Reading the interface between a minibinder and YdfH

The binder covers a mostly helical surface on YdfH, a putative HTH-type transcriptional regulator from Syntrophorhabdus sp. PtaU1.Bin058. The site joins the target's N-terminal region to helices much later in its sequence, and it mixes aromatic, aliphatic and charged side chains.

Target sequence: MNIAKYIAWYMVKHETTTALRFKAYTAIKEKLIYLEIKPGEKILETELAKALNVSRTPVREALLMLEHEKLVVCSDSLGFMVRRFSARDVEEYFALRNVIEDFVISLVVKNITEDELLILKNNINDGKKVVKEGDIHKIVRCESEFHDLLYKIAKSEVLFETISSLVDKFQIFRALALSVPGSPGNSLAQHKTIVDLIEKKDLKALKKVMRLHLEEARGKVARLPGLLL

Starting binder, 83 residues: SLSFNALLIIRPILKELAQVSREYLKKIAEIQAKMAEVAGKDPEELKKLEEELMETLAEYAVQIRDFAEAIEFVIEFDKEQRQ

This is the structural model for those sequences.
């Protein structure tokens, strides 16, 4: 038998669970970090499997991955639920985010190129459009993209390895803060100021504005007691 | 280009692919060593090992495709979410 022909036949007949697990993982994680399923909500495996057109097995495997990443919790009696965050969790994650973002903007000022600065400016312009339109989902994605761009511009492998377990929590808190009326417009104005200061390479002022930006976000999340935490 | 979140998902996929590749290459080497031991001595066992090798190669090819499909999905999903 021709090996290549046998392999082609075998591949048509067989599917492994790995791609389906990562399909489920990616889609479910998106729902968590953009608050389509909120902290404390029960996760319905059968409904997710149907929506994703996969069996329950890859969904359960994906949820175990997300539990390991501290985004969901599992109980034998209750199944999977989206993790809740305590007031102490919020305080500690924002304190840690302040340290990380301070390091990130130092690298950004040092290493940013003209093309990368244009990308940041384009994000600000896109933000103006989506805030004017009032589409909260597009606003959250555009605001999240701003911070993702800063991480990429920092070009630090140590940062990439270090923040992998944290960045999803930062995103959840960003989405929570942006849900507060007036927050999107205010956040966008601060992002514009941050871009202007990056262009000027004014690191001292940039650190001050970034701290203010993060403290305002923390304050908004901290004022959501009992609803989401 | 890819979001930071997509990059964070793709890296574990590549780690798993590397692990699976090491496991299959080890299995292939073990089958080939057994084939060398019986070559010219036991034609029935050699044929059985040749069939096992062919199946092992096909299983490995499915794994490679599966990981490639997982990466492609993350890339396409990322593009869709940013539109």
């Amino acid at each position: 038998m021709n090996i290549a022909k046998y392999i082609a036949w075998y591949m048509v007949k067989h599917e492994t669970t790995t791609a389906l697990r990562f399909k489920a993982y990616t889609a479910i994680k998106e729902k968590l970090i953009y608050l389509e399923i909120k902290p404390g909500e029960k996760i319905l495996e059968t409904e997710l499997a149907k929506a994703l057109n996969v069996s329950r097995t890859p969904v359960r495997e994906a949820l175990l991955m997300l539990e390991h990443e501290k985004l969901v919790v599992c109980s034998d009696s209750l199944g999977f639920m989206v993790r809740r965050f305590s007031a102490r969790d919020v305080e500690e994650y924002f304190a840690l985010r302040n340290v990380i973002e301070d390091f990130v903007i130092s690298l950004v000022v040092k290493n940013i190129t003209e093309d990368e600065l244009l990308i940041l400016k384009n994000n600000i312009n896109d933000g103006k459009k989506v805030v004017k339109e009032g589409d909260i989902h597009k606003i959250v994605r555009c605001e999240s993209e701003f911070h993702d761009l800063l991480y990429k511009i920092a070009k630090s492998e140590v940062l990439f390895e270090t923040i992998s377990s944290l960045v999803d929590k930062f995103q959840i808190f960003r989405a929570l803060a942006l849900s507060v009326p007036g927050s999107p417009g205010n956040s966008l104005a601060q992002h514009k100021t941050i871009v202007d200061l990056i262009e000027k390479k004014d690191l001292k002022a940039l650190k001050k504005v970034m701290r203010l930006h993060l403290e305002e976000a923390r304050g908004k999340v901290a004022r959501l007691p009992g609803l989401l935490l | 280009s890819l979001s930071f979140n997509a990059l964070l998902i793709i890296r574990p996929i590549l780690k798993e692919l590397a692990q699976v590749s090491r496991e299959y290459l080890k299995k292939i080497a073990e089958i080939q060593a057994k084939m060398a031991e019986v070559a010219g001595k036991d034609p029935e066992e050699l044929k059985k090992l040749e069939e096992e090798l062919m199946e092992t190669l096909a299983e490995y090819a499915v794994q490679i495709r599966d990981f490639a499909e997982a990466i492609e999905f993350v890339i396409e999903f990322d593009k869709e979410q940013r539109q």

At the start, binder helix 1 runs from target Y151 and F160 toward F22, while helix 2 follows the target from Y6 to E30. All structures and effects described here come from computation, and none has been measured in an experiment. Each design adds substitutions to the best one so far, which I call the template.

1. The binder takes N5R, D66S and E72A, and the result is favored by the calculation. On helix 1, N5 only grazes the target, whereas R5 forms salt bridges with target D148 and D168, lies against Q171 and hydrogen-bonds to the V167 backbone. Those pairings probably outweigh the nearby positive charge of target R174. On helix 2, S66 gives up the aspartate's hydrogen bonds to target T16 and T18 but keeps one to the A19 backbone, and position 72 has no lasting contact either way. Arginine is the plausible contributor, though it is not isolated. All three substitutions enter the template.

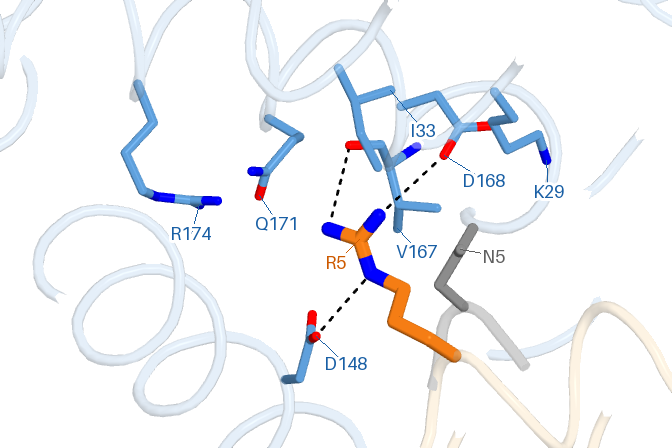
N5R near target D148, D168, Q171 and R174, with the old side chain gray, the new one orange and target residues blue. Dashes in these pictures mark polar contacts in a single prediction; only those that persist from model to model count as bonds in the text.

2. F4N, E55N and A70F together are strongly disfavored by the calculation. The binder cannot be placed reliably, so only the old contacts offer clues. Binder F4 nestles among target Y151, F160 and I163, a hydrophobic patch that a small polar asparagine should fill poorly. Binder A70 sits against target A19 and F22, where a ring may not fit, while binder E55 is peripheral. The template stands.

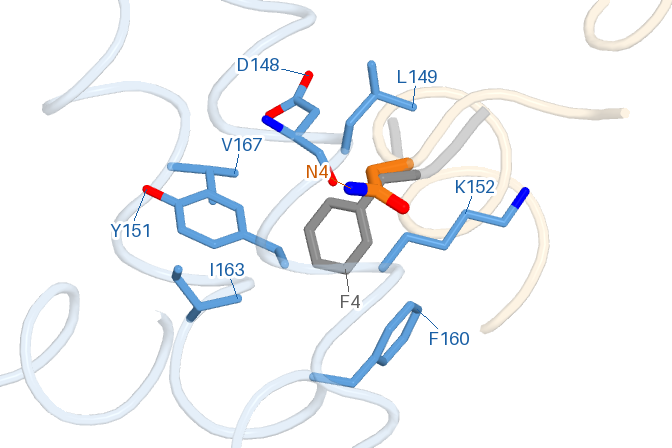
F4N laid onto the earlier design's pose, among target Y151, K152, F160 and I163.

3. With R5I and M54P, the design underperforms in silico. Isoleucine reaches target I33 but cannot replace the salt bridges to D148 and D168. In helix 2, proline loses the methionine's contact with target Y6 and, lacking a backbone NH, may also disturb the helix. Either change could be responsible, and neither is kept.

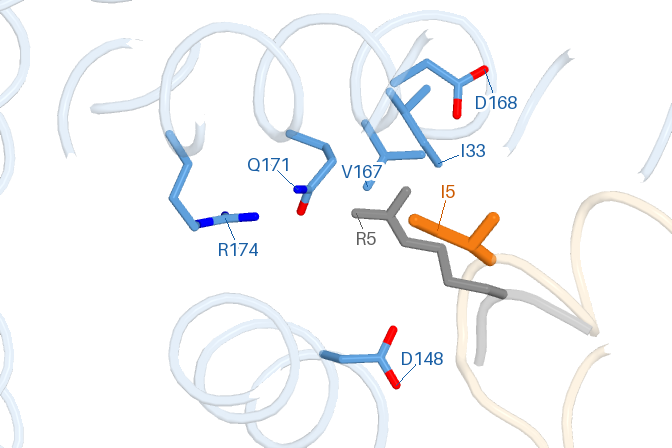
R5I beside target I33, D148 and D168.

4. Next come E59K and A61E, which leave the score about level. Binder position 59 rests on target Y10 with either charge, and position 61 shifts from target M11 to I7. Binder R65 also loses its hydrogen bonds to the target backbone at M11 and H14. This stretch of helix 2 seems tolerant, but the template stays as it is.

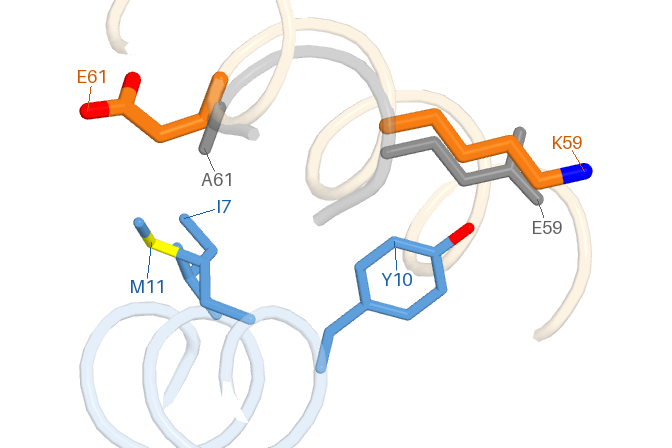
A61E and E59K with target I7, Y10 and M11.

5. Pairing L7V with R11L makes little difference to predicted binding. Both new side chains still touch target F160. The salt bridge from binder R11 to target E157 disappears, as do the contacts of binder L2 and F4 with target K152. Covering F160 may matter more here than pairing with E157. Neither substitution is carried forward.

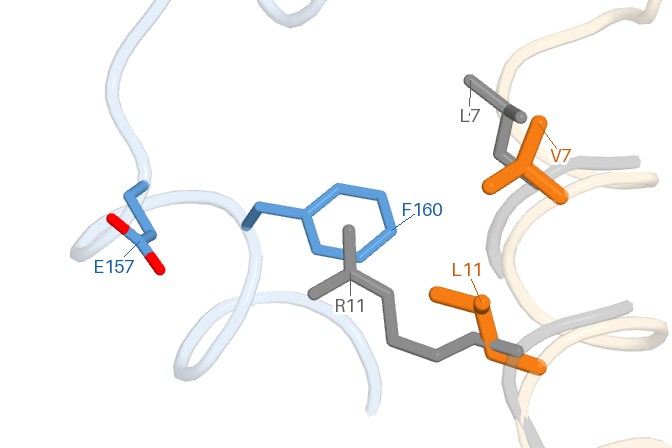
R11L and L7V next to target E157 and F160.

6. A design carrying L7D, R65N and A70F is far less likely to bind, by the model, and is dropped. No dependable arrangement of the complex emerges. Aspartate would put a charge against target F160, asparagine may be too short for the hydrogen bonds that binder R65 makes to target M11 and H14, and phenylalanine could crowd target A19 and F22. These possibilities cannot be separated.

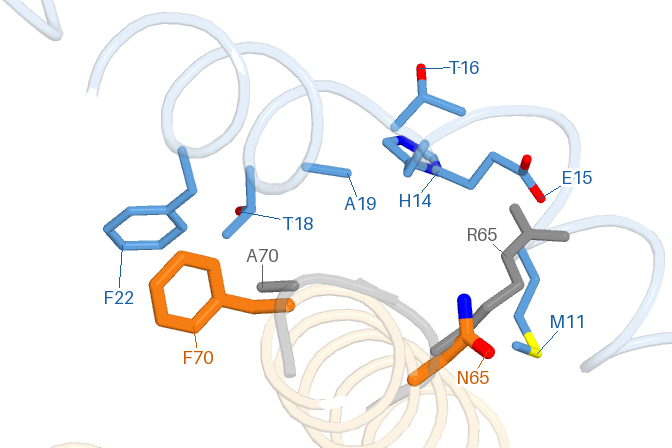
R65N and A70F with target M11, H14, A19 and F22.

7. R5K plus I13Q is markedly inferior by the score. Lysine keeps the positive charge and hydrogen-bonds to target Q171, but it makes neither salt bridge, suggesting that arginine's broad guanidinium group is better at spanning the two aspartates. Binder Q13 still meets target F22, now with a polar side chain. Elsewhere, binder E16 loses its salt bridge to target R21, and helix 2 loses contacts at target T18 and A19. The template is unchanged.

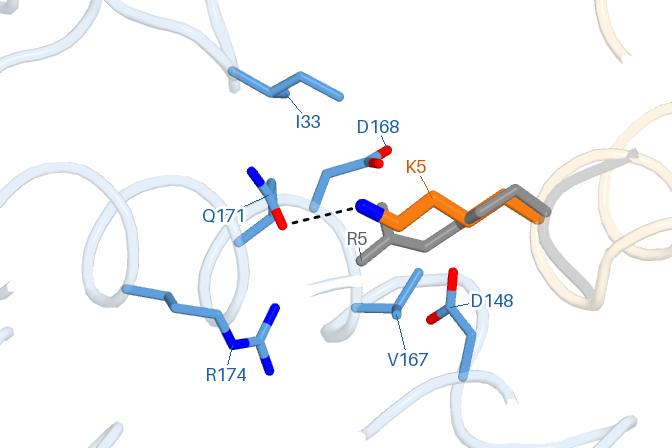
R5K among target D148, D168 and Q171.

8. Substituting A58G and F73Y gives a design that outperforms the template in silico. Glycine gives up the alanine's packing against target Y6, I7 and Y10, while binder L57 gains contact with target I7 and binder V62 with target E15. Helix 2 may be settling a little differently. Binder Y73 lies on target K23 and T26 just as phenylalanine does, so the contacts offer no clear explanation for the gain. Both substitutions join the template.

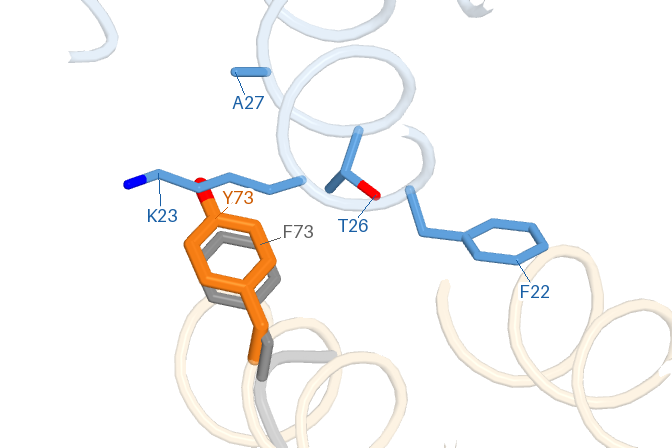
F73Y alongside target F22, K23, T26 and A27.

9. The combination of F4P, L57A and A70V is predicted to diminish binding sharply, and it is discarded. The model finds no convincing placement. Proline would remove the aromatic ring from target Y151, F160 and I163, alanine would shorten the reach toward target I7, and valine would add bulk beside target F22. As in design 2, binder positions 4 and 70 change together, so their effects are confounded.

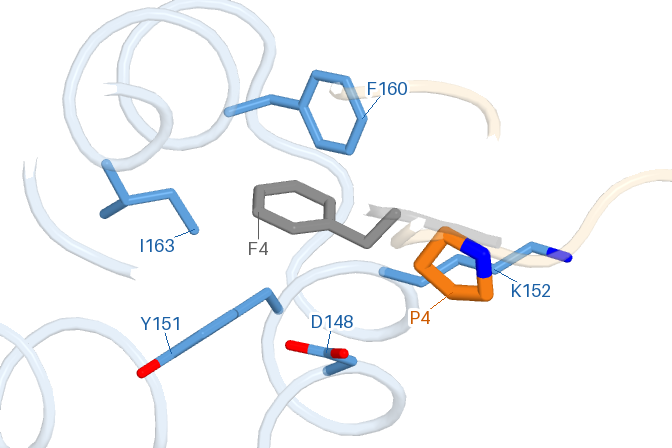
F4P with target D148, Y151, K152, F160 and I163.

10. For L2K, R5I and E16D, the score is far inferior, and the template holds. The bound geometry is too uncertain to read. In the template, binder L2 makes a backbone hydrogen bond with target K152, so lysine there could bring like charges together. Isoleucine cannot form the salt bridges of binder R5, and the shorter D16 may fall short of target R21.

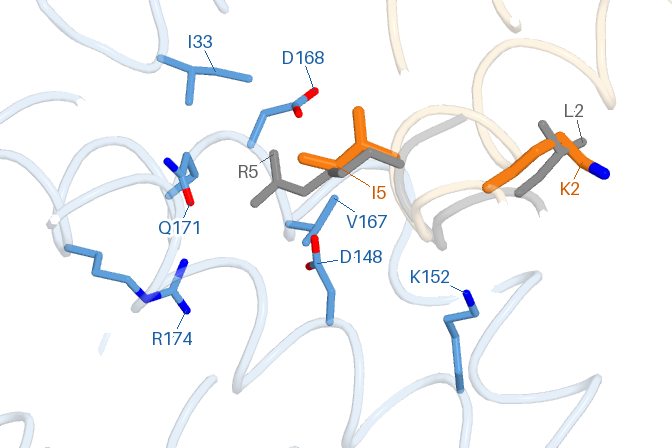
R5I and L2K near target D148, K152 and D168.

11. R5A, I9V and L57Y make the design less likely to bind, by the model. Alanine scarcely reaches target D148, and both salt bridges vanish. Binder V9 keeps the contact with target Y25, and binder Y57 touches target I3 as well as I7. The missing arginine is the likeliest cause, since the other two positions retain their partners. None is adopted.

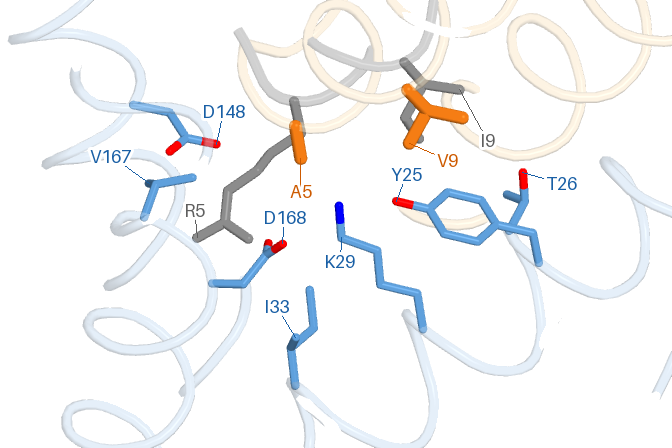
R5A and I9V with target Y25, T26, D148 and D168.

12. Introducing P12K and F67R is predicted to boost binding. Binder P12 has no consistent partner, but K12 extends along target Y25 and M65 and forms a salt bridge with E69. Lysine suits such a spot because it has a hydrocarbon stem and a charged tip, and removing proline may also steady helix 1. Binder R67 keeps the contact with target T18 but approaches the like charge of target R21. The contacts point toward K12, although the two are not tested separately. This becomes the template.

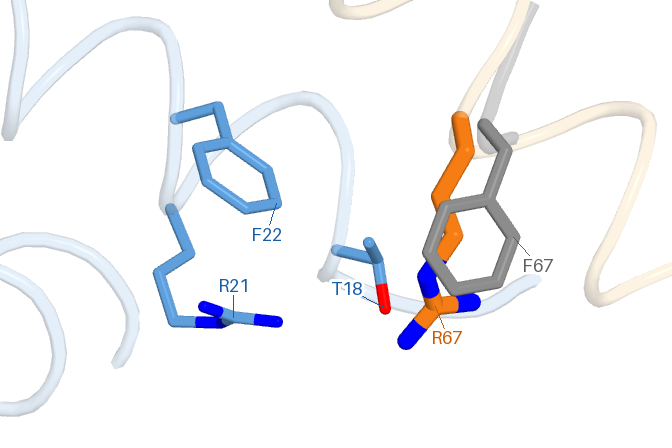
F67R beside target T18, R21 and F22.

13. With R5E and R67K, the design underperforms badly in silico and is set aside. Glutamate replaces the salt bridges with a negative charge close to target E30 and D168, probably turning attraction into repulsion. Binder K67 behaves much like the arginine, touching target T18 near R21, so the charge reversal is the stronger suspect.

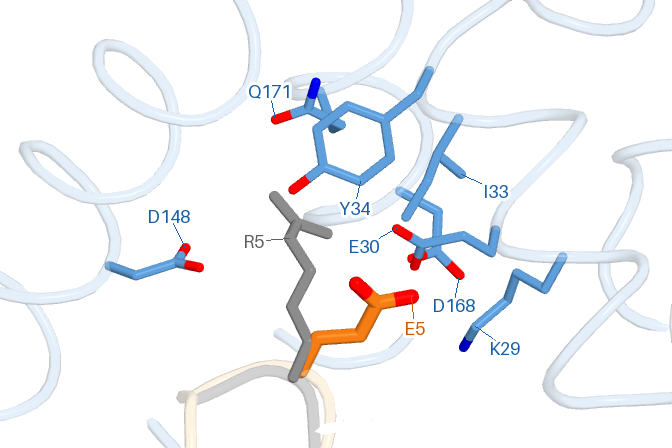
R5E amid target E30, I33, D148 and D168.

14. S3A, L8K and K12L are, as a set, disfavored by the calculation. Binder K8 gains a salt bridge to target D168, but it leaves F160 and comes near the positive K29. Binder L12 lies against target F22 and Y25 but loses M65 and the salt bridge to E69. Binder position 3 stays off the interface. The template's arrangement, leucine at 8 and lysine at 12, seems the better match and is retained.

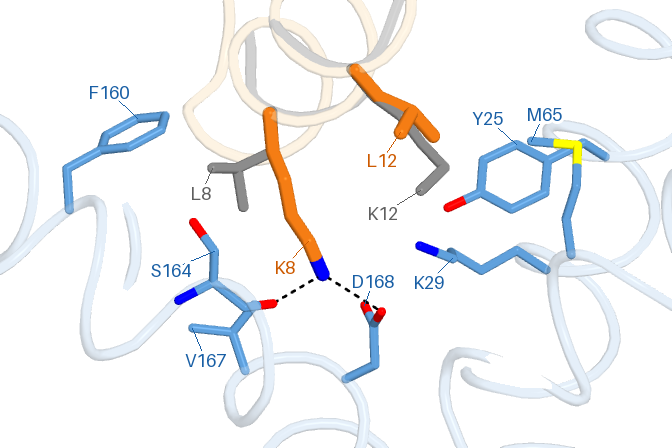
L8K and K12L with target Y25, K29, M65, F160 and D168.

15. Y73W combined with F77K is predicted to diminish binding. Tryptophan meets the same target residues as tyrosine, K23 and T26. Binder K77 forms a salt bridge with target E30 but loses the ring's packing against A27 and E30. A new charge pair may not repay that lost coverage, though tryptophan's bulk could also contribute. Both substitutions are left behind.

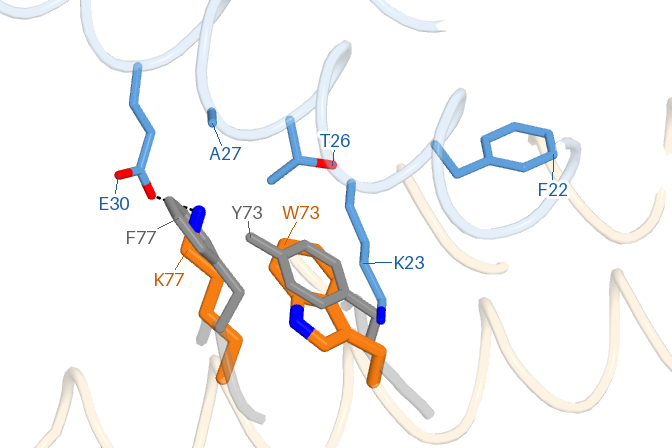
F77K and Y73W along target K23, T26, A27 and E30.

16. The pair S1E and A70V is heavily disfavored by the calculation, leaving the template in place. Binder position 1 only brushes target K152 in either form. Valine still touches target F22, but helix 1 contacts rearrange: binder I9 trades target Y25 and T26 for F22, and binder R5 loses target Q171. A branched side chain at 70 may wedge the binder out of position, although S1E cannot be excluded.

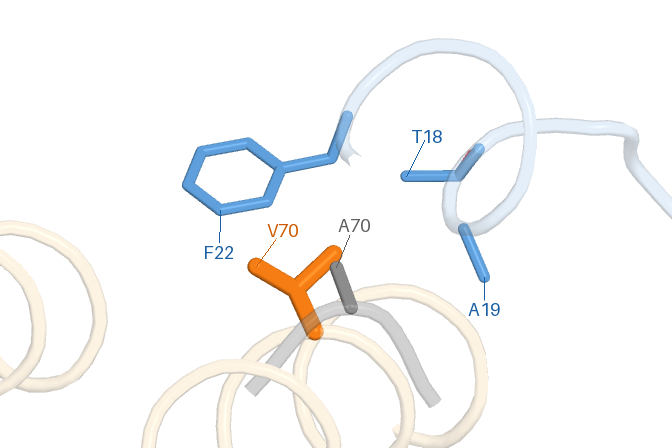
A70V next to target T18, A19 and F22.

The best overall is design 12, which is far superior to the starting binder by the score and has a confidently predicted interface. It carries N5R, P12K, A58G, D66S, F67R, E72A and F73Y.

Final sequence: SLSFRALLIIRKILKELAQVSREYLKKIAEIQAKMAEVAGKDPEELKKLEEELMETLGEYAVQIRSRAEAIAYVIEFDKEQRQ

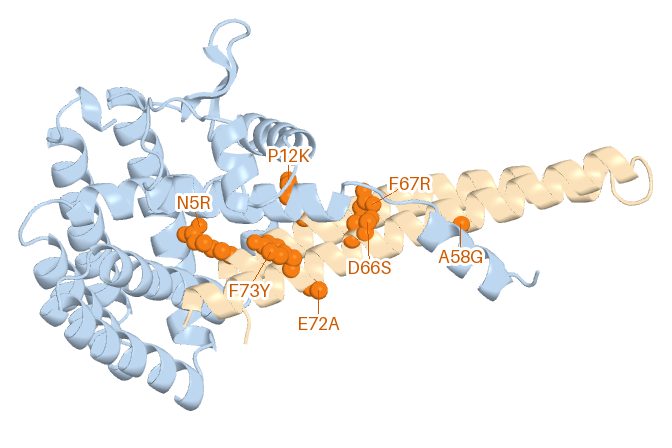
The whole final complex, with the target pale blue, the binder pale orange and side chains that differ from the start as orange spheres.

So what does this target want? Because the substitutions come in groups, each preference is an inference. On binder helix 1, the predictions favor arginine at 5 to bridge target D148 and D168, and lysine at 12 to cross target Y25 and M65 toward E69. They also favor hydrophobic cover for the patch around target F160, supplied by binder F4 and L8. On helix 2, they favor a small alanine at 70 against target F22, with tyrosine at 73 and phenylalanine at 77 along target K23 to E30. Binder positions 11, 59 and 61 look more forgiving.

The changes to avoid, by the model, are replacing binder R5 (even with lysine), removing the ring at 4, enlarging position 70, and trading hydrophobic packing at 8 or 77 for a salt bridge.